Client: The target is a LuxR-family two-component transcriptional regulator from Acidobacteriota.

Target sequence: MLEFETTTAVTTVVLADDHAIVREGIAALCAANGMRILGQVSDGMAAVQMIEELRPDFAILDLHMPQITGVEAIRRLRLNHCQAKLMILSISREEGTVMEALRAGADAYLLKDGPSRHLLDAISFVRDGGVYVSPMLRGAGLFTKSEKTRAEDPLAALSPREMEVFSYLVNGLRAKDIADLLEISPKTVDTYRASLMRKLNVHDLVGLVKFAIERNLTTTSSSTSTSAPR

Starting minibinder: NKKKDDDDDDEKEKKKTKRLLGQVMKIHAQLFPRFLKLLGNYAKLVEKPNEDNQEELKKAKETAEKYKQVLAMMEKRIRKLQKKL

Consultant: Every structure and outcome here is a computed prediction, and none has been checked by experiment.

Client: What does H28N/E47D/R77I do to the binder?

Consultant: Computed binding goes down. Arg77, on the binder's second helix, forms a salt bridge with target Glu164, hydrogen-bonds to the Leu181 backbone and lies against Leu182. Isoleucine keeps only a nonpolar contact with Leu181, and the binder shifts. Positions 28 and 47 hardly engage the target, so losing arginine is the likeliest cause. We keep the starting sequence as parent.

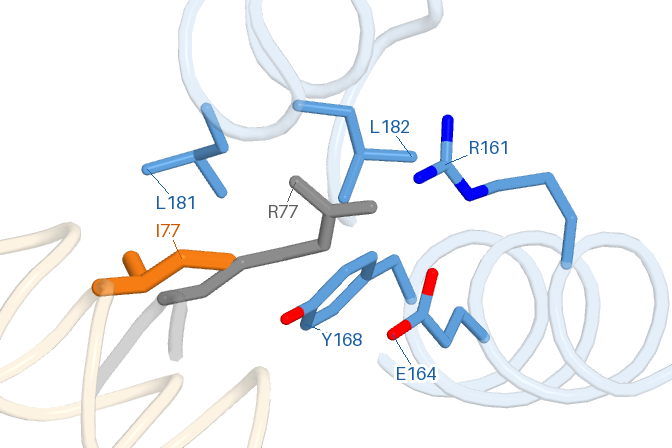
R77I near target Glu164, Leu181 and Leu182, with the old side chain gray, the new one orange and target residues blue. Here and below, any dashes link polar atoms that lie close in one sampled model; the text counts only contacts that most of the models share.

Client: How about P33V/G40N?

Consultant: This mutant ranks higher and becomes the parent sequence. In the first helix, Gly40 only grazes target Phe143, whereas asparagine rests against both Leu142 and Phe143. Val33 makes no lasting contact, but replacing proline and glycine may steady the helix. Either substitution could be responsible.

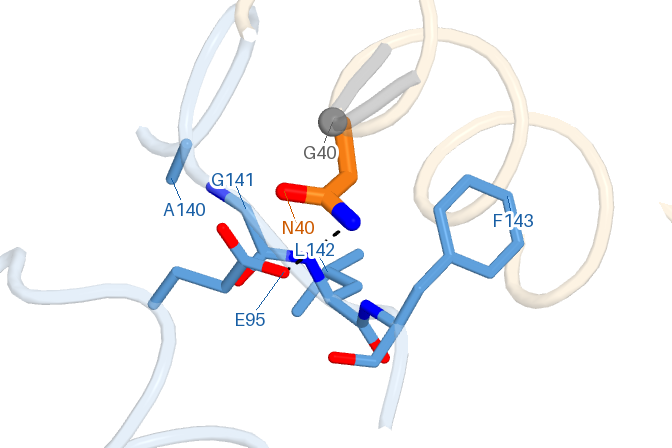
G40N beside target Leu142 and Phe143, with the old binder overlaid on the new pose.

Client: And K18L/R34K/K80F?

Consultant: Predicted affinity falls sharply, and the mutant cannot be placed reliably on the target. In the parent, Arg34 pairs with target Asp153 and Lys80 with target Glu183, while Lys18 is outside the interface. Phenylalanine cannot form a salt bridge and lysine has less reach than arginine, but without a dependable structure these are only possible causes.

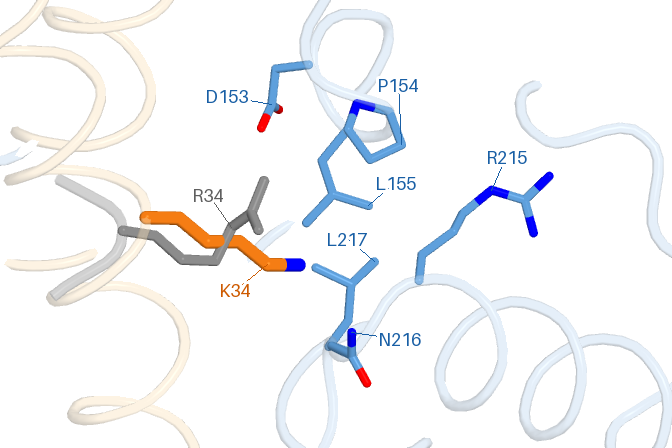
R34K near target Asp153 and Leu217, with the mutant overlaid on the parent's pose.

Client: What happens with K18Y/F35L/K37P?

Consultant: The ranking is about level, so the parent stays. Proline at 37 still touches target Phe143 but gives up lysine's salt bridge to Glu147. Positions 18 and 35 have no stable contact before or after. As the binder moves, its Tyr67 leaves target Asp153 and its Leu31 reaches target Met163, so losses and gains may cancel.

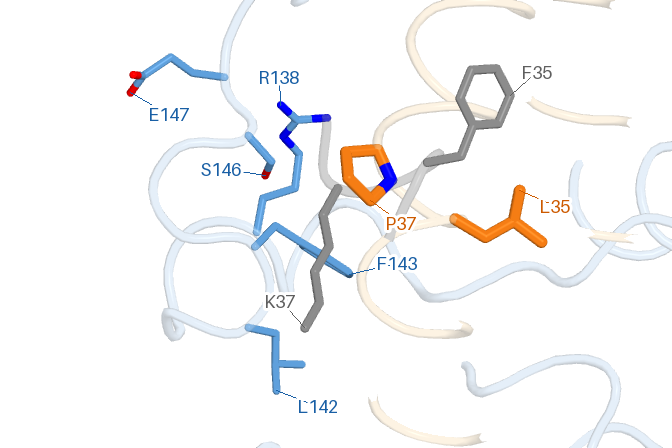
K37P and F35L, with target Phe143 and Glu147.

Client: What about N40D/K44M/K66Y?

Consultant: The modelled interaction gets much weaker. Asp40 loses most of asparagine's contact with target Leu142 and Phe143, perhaps because a charge suits those nonpolar neighbours poorly. Tyr66, like lysine, hydrogen-bonds to the target backbone around Leu158, and Met44 replaces a residue that was hardly involved. The binder also shifts, so the cause is uncertain.

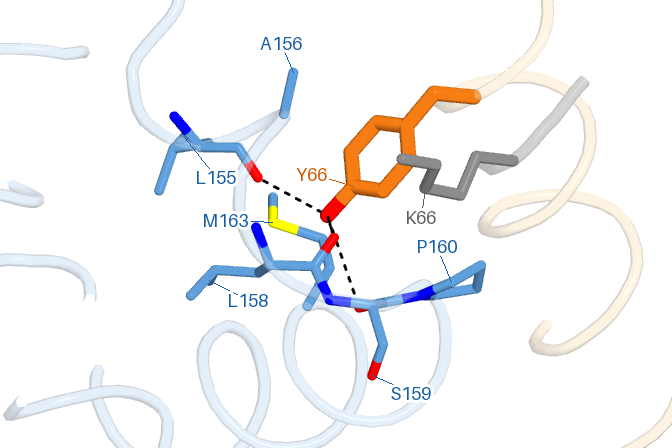
K66Y among target Leu155, Ala156, Leu158, Pro160 and Met163.

Client: How does F32S/L36F/N41Y fare?

Consultant: Computed binding is essentially unchanged, and we keep the parent. Phe36 retains leucine's contact with target Val133 and adds Leu137, while Tyr41 trades target Thr149 for Arg150. Position 32 has no firm partner either way. Larger rings seem to be accommodated here, with no net benefit in this combination.

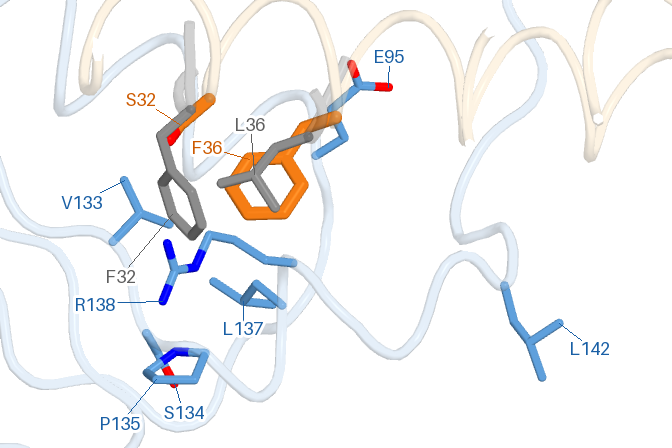
L36F and F32S, with target Val133 and Leu137.

Client: And R19H/Q23F/L39H?

Consultant: It ranks far lower. His19 loses arginine's salt bridge to target Asp177, and the neighbouring binder Leu20 comes away from that aspartate too. Phe23 extends glutamine's contact with target Leu173 to Asn171 and Gly172, while position 39 stays unengaged. Loosening the hold on Asp177 may cost more than the ring supplies.

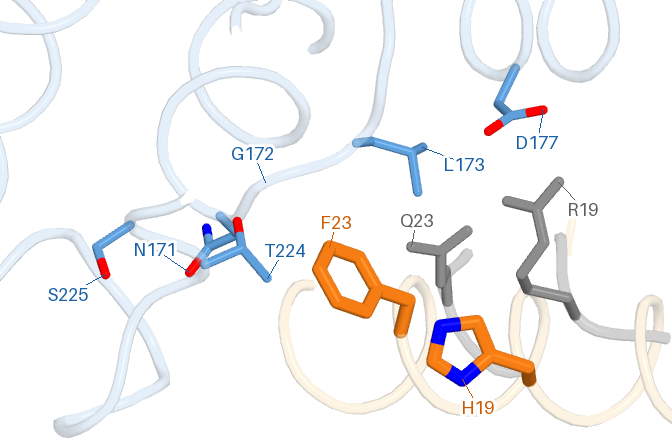
Q23F and R19H near target Asn171, Leu173 and Asp177.

Client: What comes of L31W/T63F/A72K?

Consultant: Predicted affinity increases, making this the new parent sequence. Leu31 only brushes target Ser167, but tryptophan lies against Leu155, Met163, Phe166 and Ser167. From the second helix, Phe63 keeps threonine's contact with target Asp153 and adds Leu155, Ala156 and Met163. Lys72 has no partner. The rings probably help by covering a shared hydrophobic patch, though their contributions cannot be separated.

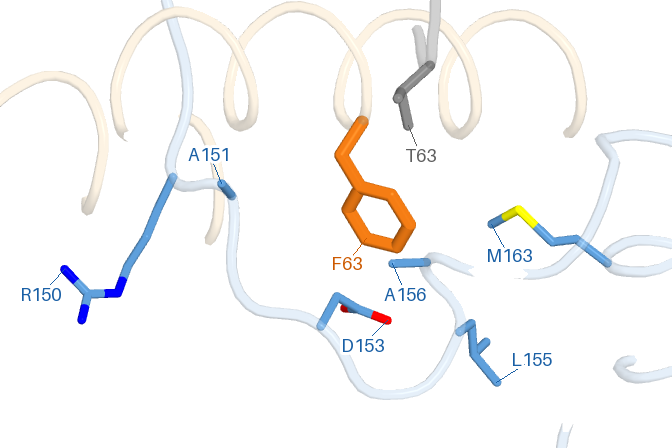
T63F against target Asp153, Leu155, Ala156 and Met163.

Client: What does L39Y/K68R/V70E give?

Consultant: A large drop in computed binding, despite new contacts. Tyr39 leaves target Phe143 for Phe125, Gly130 and Val131, and Arg68 gains a salt bridge to target Asp107. Glu70 hydrogen-bonds to target Ser167 but loses valine's contact with Pro160. It also brings a negative charge beside target Glu164, which may be the penalty.

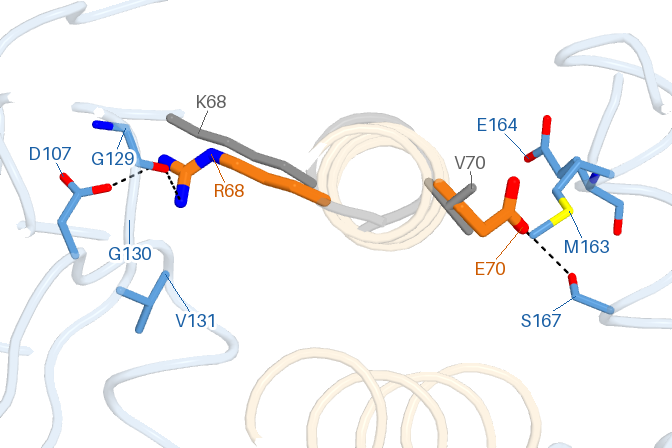
V70E and K68R with target Glu164, Ser167 and Asp107, the old binder overlaid on the new pose.

Client: And K26Q/A29Y/W31H?

Consultant: Predicted affinity decreases steeply, and no trustworthy arrangement of the complex emerges. In the parent, Lys26 touches target Thr219, Ala29 is free of the target and Trp31 covers the patch around target Phe166. Histidine is smaller and more polar, so it plausibly covers that patch less well, though the other substitutions may contribute.

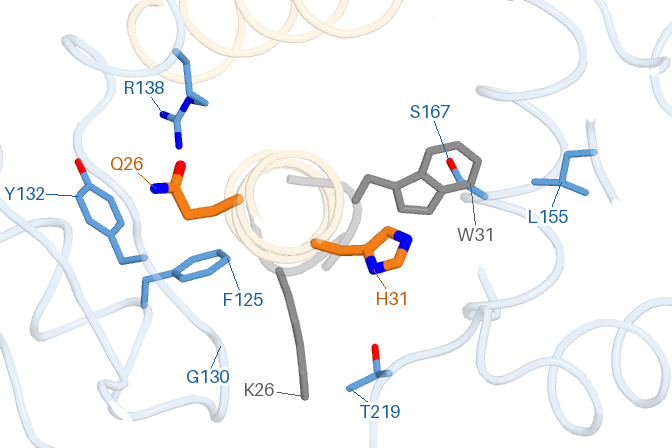
W31H and K26Q near target Leu155, Ser167 and Thr219, with the mutant overlaid on the parent's pose.

Client: How about Q30H/W31E/K66E?

Consultant: This mutant ranks much lower. Glu31 hydrogen-bonds to target Ser167 but surrenders tryptophan's hydrophobic contacts. Glu66 cannot donate lysine's hydrogen bonds to the target backbone at Ala156 and Leu158. His30 stays beside target Thr218 but loses glutamine's backbone hydrogen bond there. All these losses could matter, and the result fits a preference for a large nonpolar group at 31.

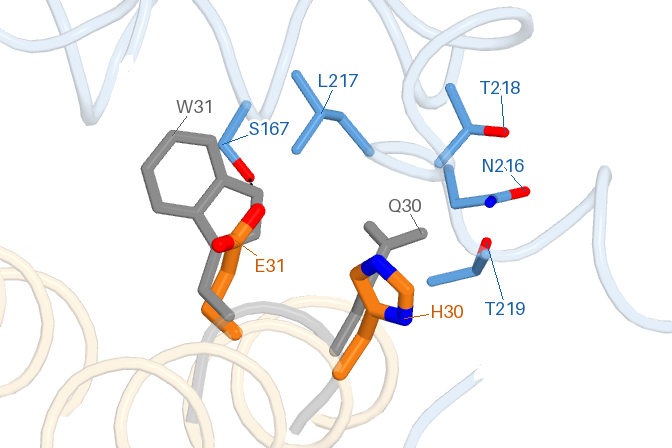
Q30H and W31E near target Ser167, Leu217 and Thr218, with the old binder overlaid on the new pose.

Client: What about K26R/F63L/M73F?

Consultant: The modelled interaction is about as strong as before, and the parent is retained. Leu63 keeps target Asp153 and Ala156 but lets go of Leu155 and Met163. Phe73 holds target Pro160 and Glu164 as methionine does, without Arg161, and Arg26 drifts from target Thr219. In this company, position 63 apparently manages without a ring.

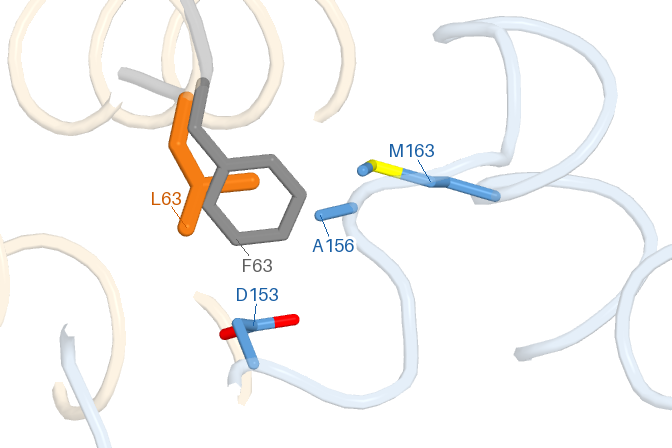
F63L near target Asp153, Ala156 and Met163, with the old binder overlaid on the new pose.

Client: And K16Y/R34Q/K44D?

Consultant: Computed binding goes up, and the parent sequence takes all three substitutions. Tyr16 replaces a salt bridge to target Asp180 with hydrogen bonds to both Asp177 and Asp180. Gln34 gives up the salt bridge to target Asp153 and lies along Asn216 and Leu217. Asp44 only skims target Lys145. The binder resettles, bringing its Leu20 onto target Leu173 and Leu181, so the gain may come from a better overall fit.

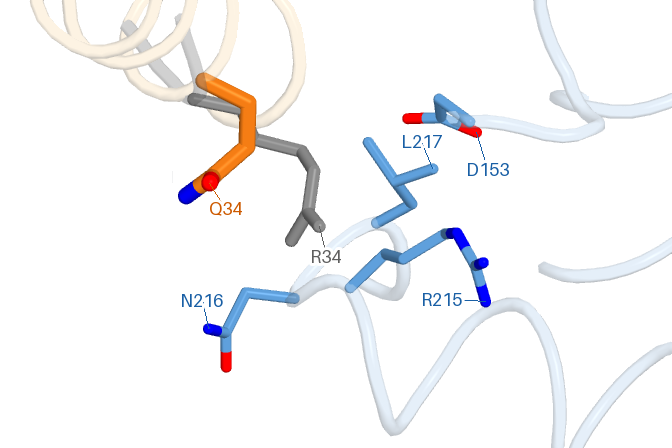
R34Q with target Asp153, Asn216 and Leu217.

Client: What is the effect of A29D/F35Y/N41F?

Consultant: Predicted affinity falls. Previously unengaged, position 29 gains a salt bridge to target Arg103, and Phe41 extends asparagine's contact with target Thr149 to Arg150 and Ala151. Tyr35 scarcely reaches target Val131. Elsewhere, binder Arg19 approaches the like charge of target Arg174 and binder Phe63 loses target Met163, but the contacts give no clear explanation.

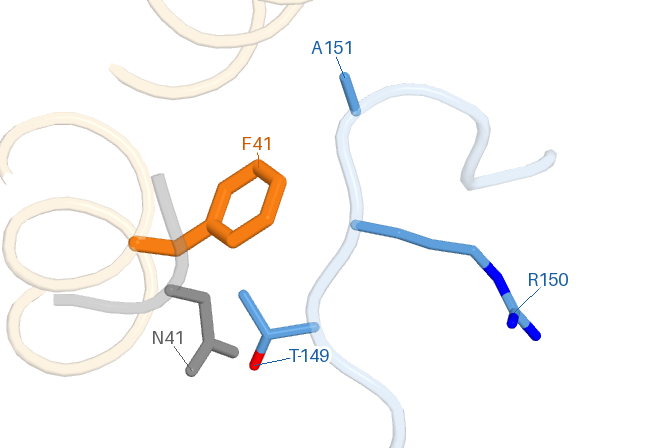
N41F beside target Thr149, Arg150 and Ala151, with the old binder overlaid on the new pose.

Client: How does D44S/E47F/M74V do?

Consultant: The modelled interaction becomes far weaker. Ser44 and Phe47 make only glancing contacts. Val74 touches target Tyr168 more firmly than methionine does, yet binder Val24 loses that tyrosine, and binder Asn40 loses its hydrogen bond to the target Phe143 backbone. These indirect losses may matter, as might valine's poorer fit in a helix.

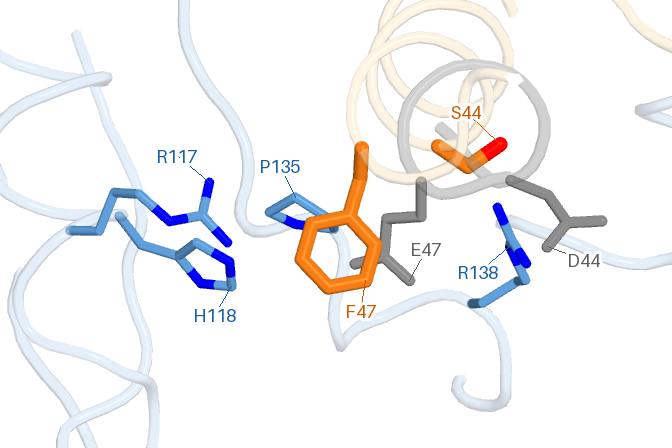
E47F and D44S near target Arg117 and Arg138, with the old binder overlaid on the new pose.

Client: And M25E/A43L?

Consultant: It ranks about the same, so neither substitution is kept. Leu43 reaches target Phe125 and Tyr132, which alanine does not, and position 25 remains outside the interface. That gain may be offset as binder Phe63 and Lys66 slip off target Met163 and Pro160, respectively.

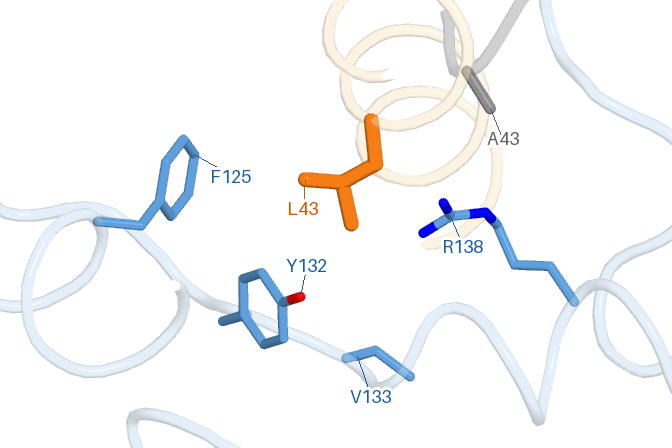
A43L against target Phe125 and Tyr132, with the old binder overlaid on the new pose.

Client: What about L20G/N41F/F63V?

Consultant: Computed binding goes down a long way. Gly20 forfeits leucine's contacts with target Leu173, Asp177 and Leu181. Val63 leaves most of phenylalanine's patch and only just reaches target Ala156, while Phe41 touches target Thr149 as asparagine does. Shrinking hydrophobic side chains on both helices is the probable cause, and the parent stands.

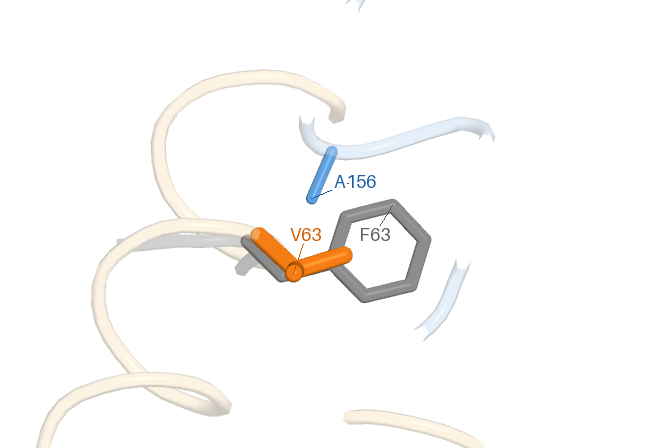
F63V near target Ala156, with the old binder overlaid on the new pose.

Client: Which design is best overall?

Consultant: The one carrying K16Y/L31W/P33V/R34Q/G40N/K44D/T63F/A72K. It ranks far above the start, and its interface is predicted with confidence.

Final sequence: NKKKDDDDDDEKEKKYTKRLLGQVMKIHAQWFVQFLKLLNNYADLVEKPNEDNQEELKKAKEFAEKYKQVLKMMEKRIRKLQKKL

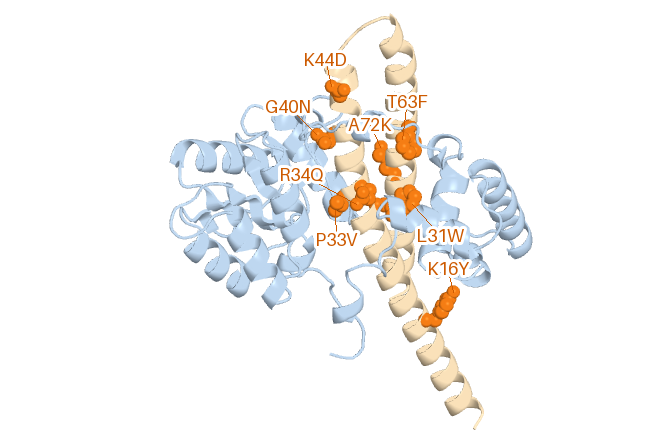
The final complex, with the target pale blue, the binder pale orange and side chains that differ from the start as orange spheres.

Client: So what does this target want from a binder?

Consultant: The predictions favor a hydrophobic centre supplied by both helices, although combined substitutions make each position's role an inference. Binder Trp31, Phe63 and Val70 cover target Leu155, Pro160, Met163, Phe166 and Leu217. Position 31 does best large and aromatic, while 63 appears to accept leucine too. Binder Leu20, Val24, Ile27 and Leu81 provide nonpolar cover for target Tyr168, Leu173 and Leu181, and binder Phe32 and Leu36 do so around target Leu102.

Around that centre, the predictions favor hydrogen-bond donors and well-placed positive charges. Binder Tyr16 meets target Asp177 and Asp180, while binder Arg77 and Lys80 pair with target Glu164 and Glu183. Binder Gln30, Asn40 and Lys66 bond to the target backbone, and neutral Gln34 suits the target loop at Asn216.

They argue against small side chains at 20 and 63, histidine or glutamate at 31, acids at 40, 66 and 70, and giving up Arg77. Added contacts at the edges, as at 41 and 43, bring no predicted gain in the combinations tried.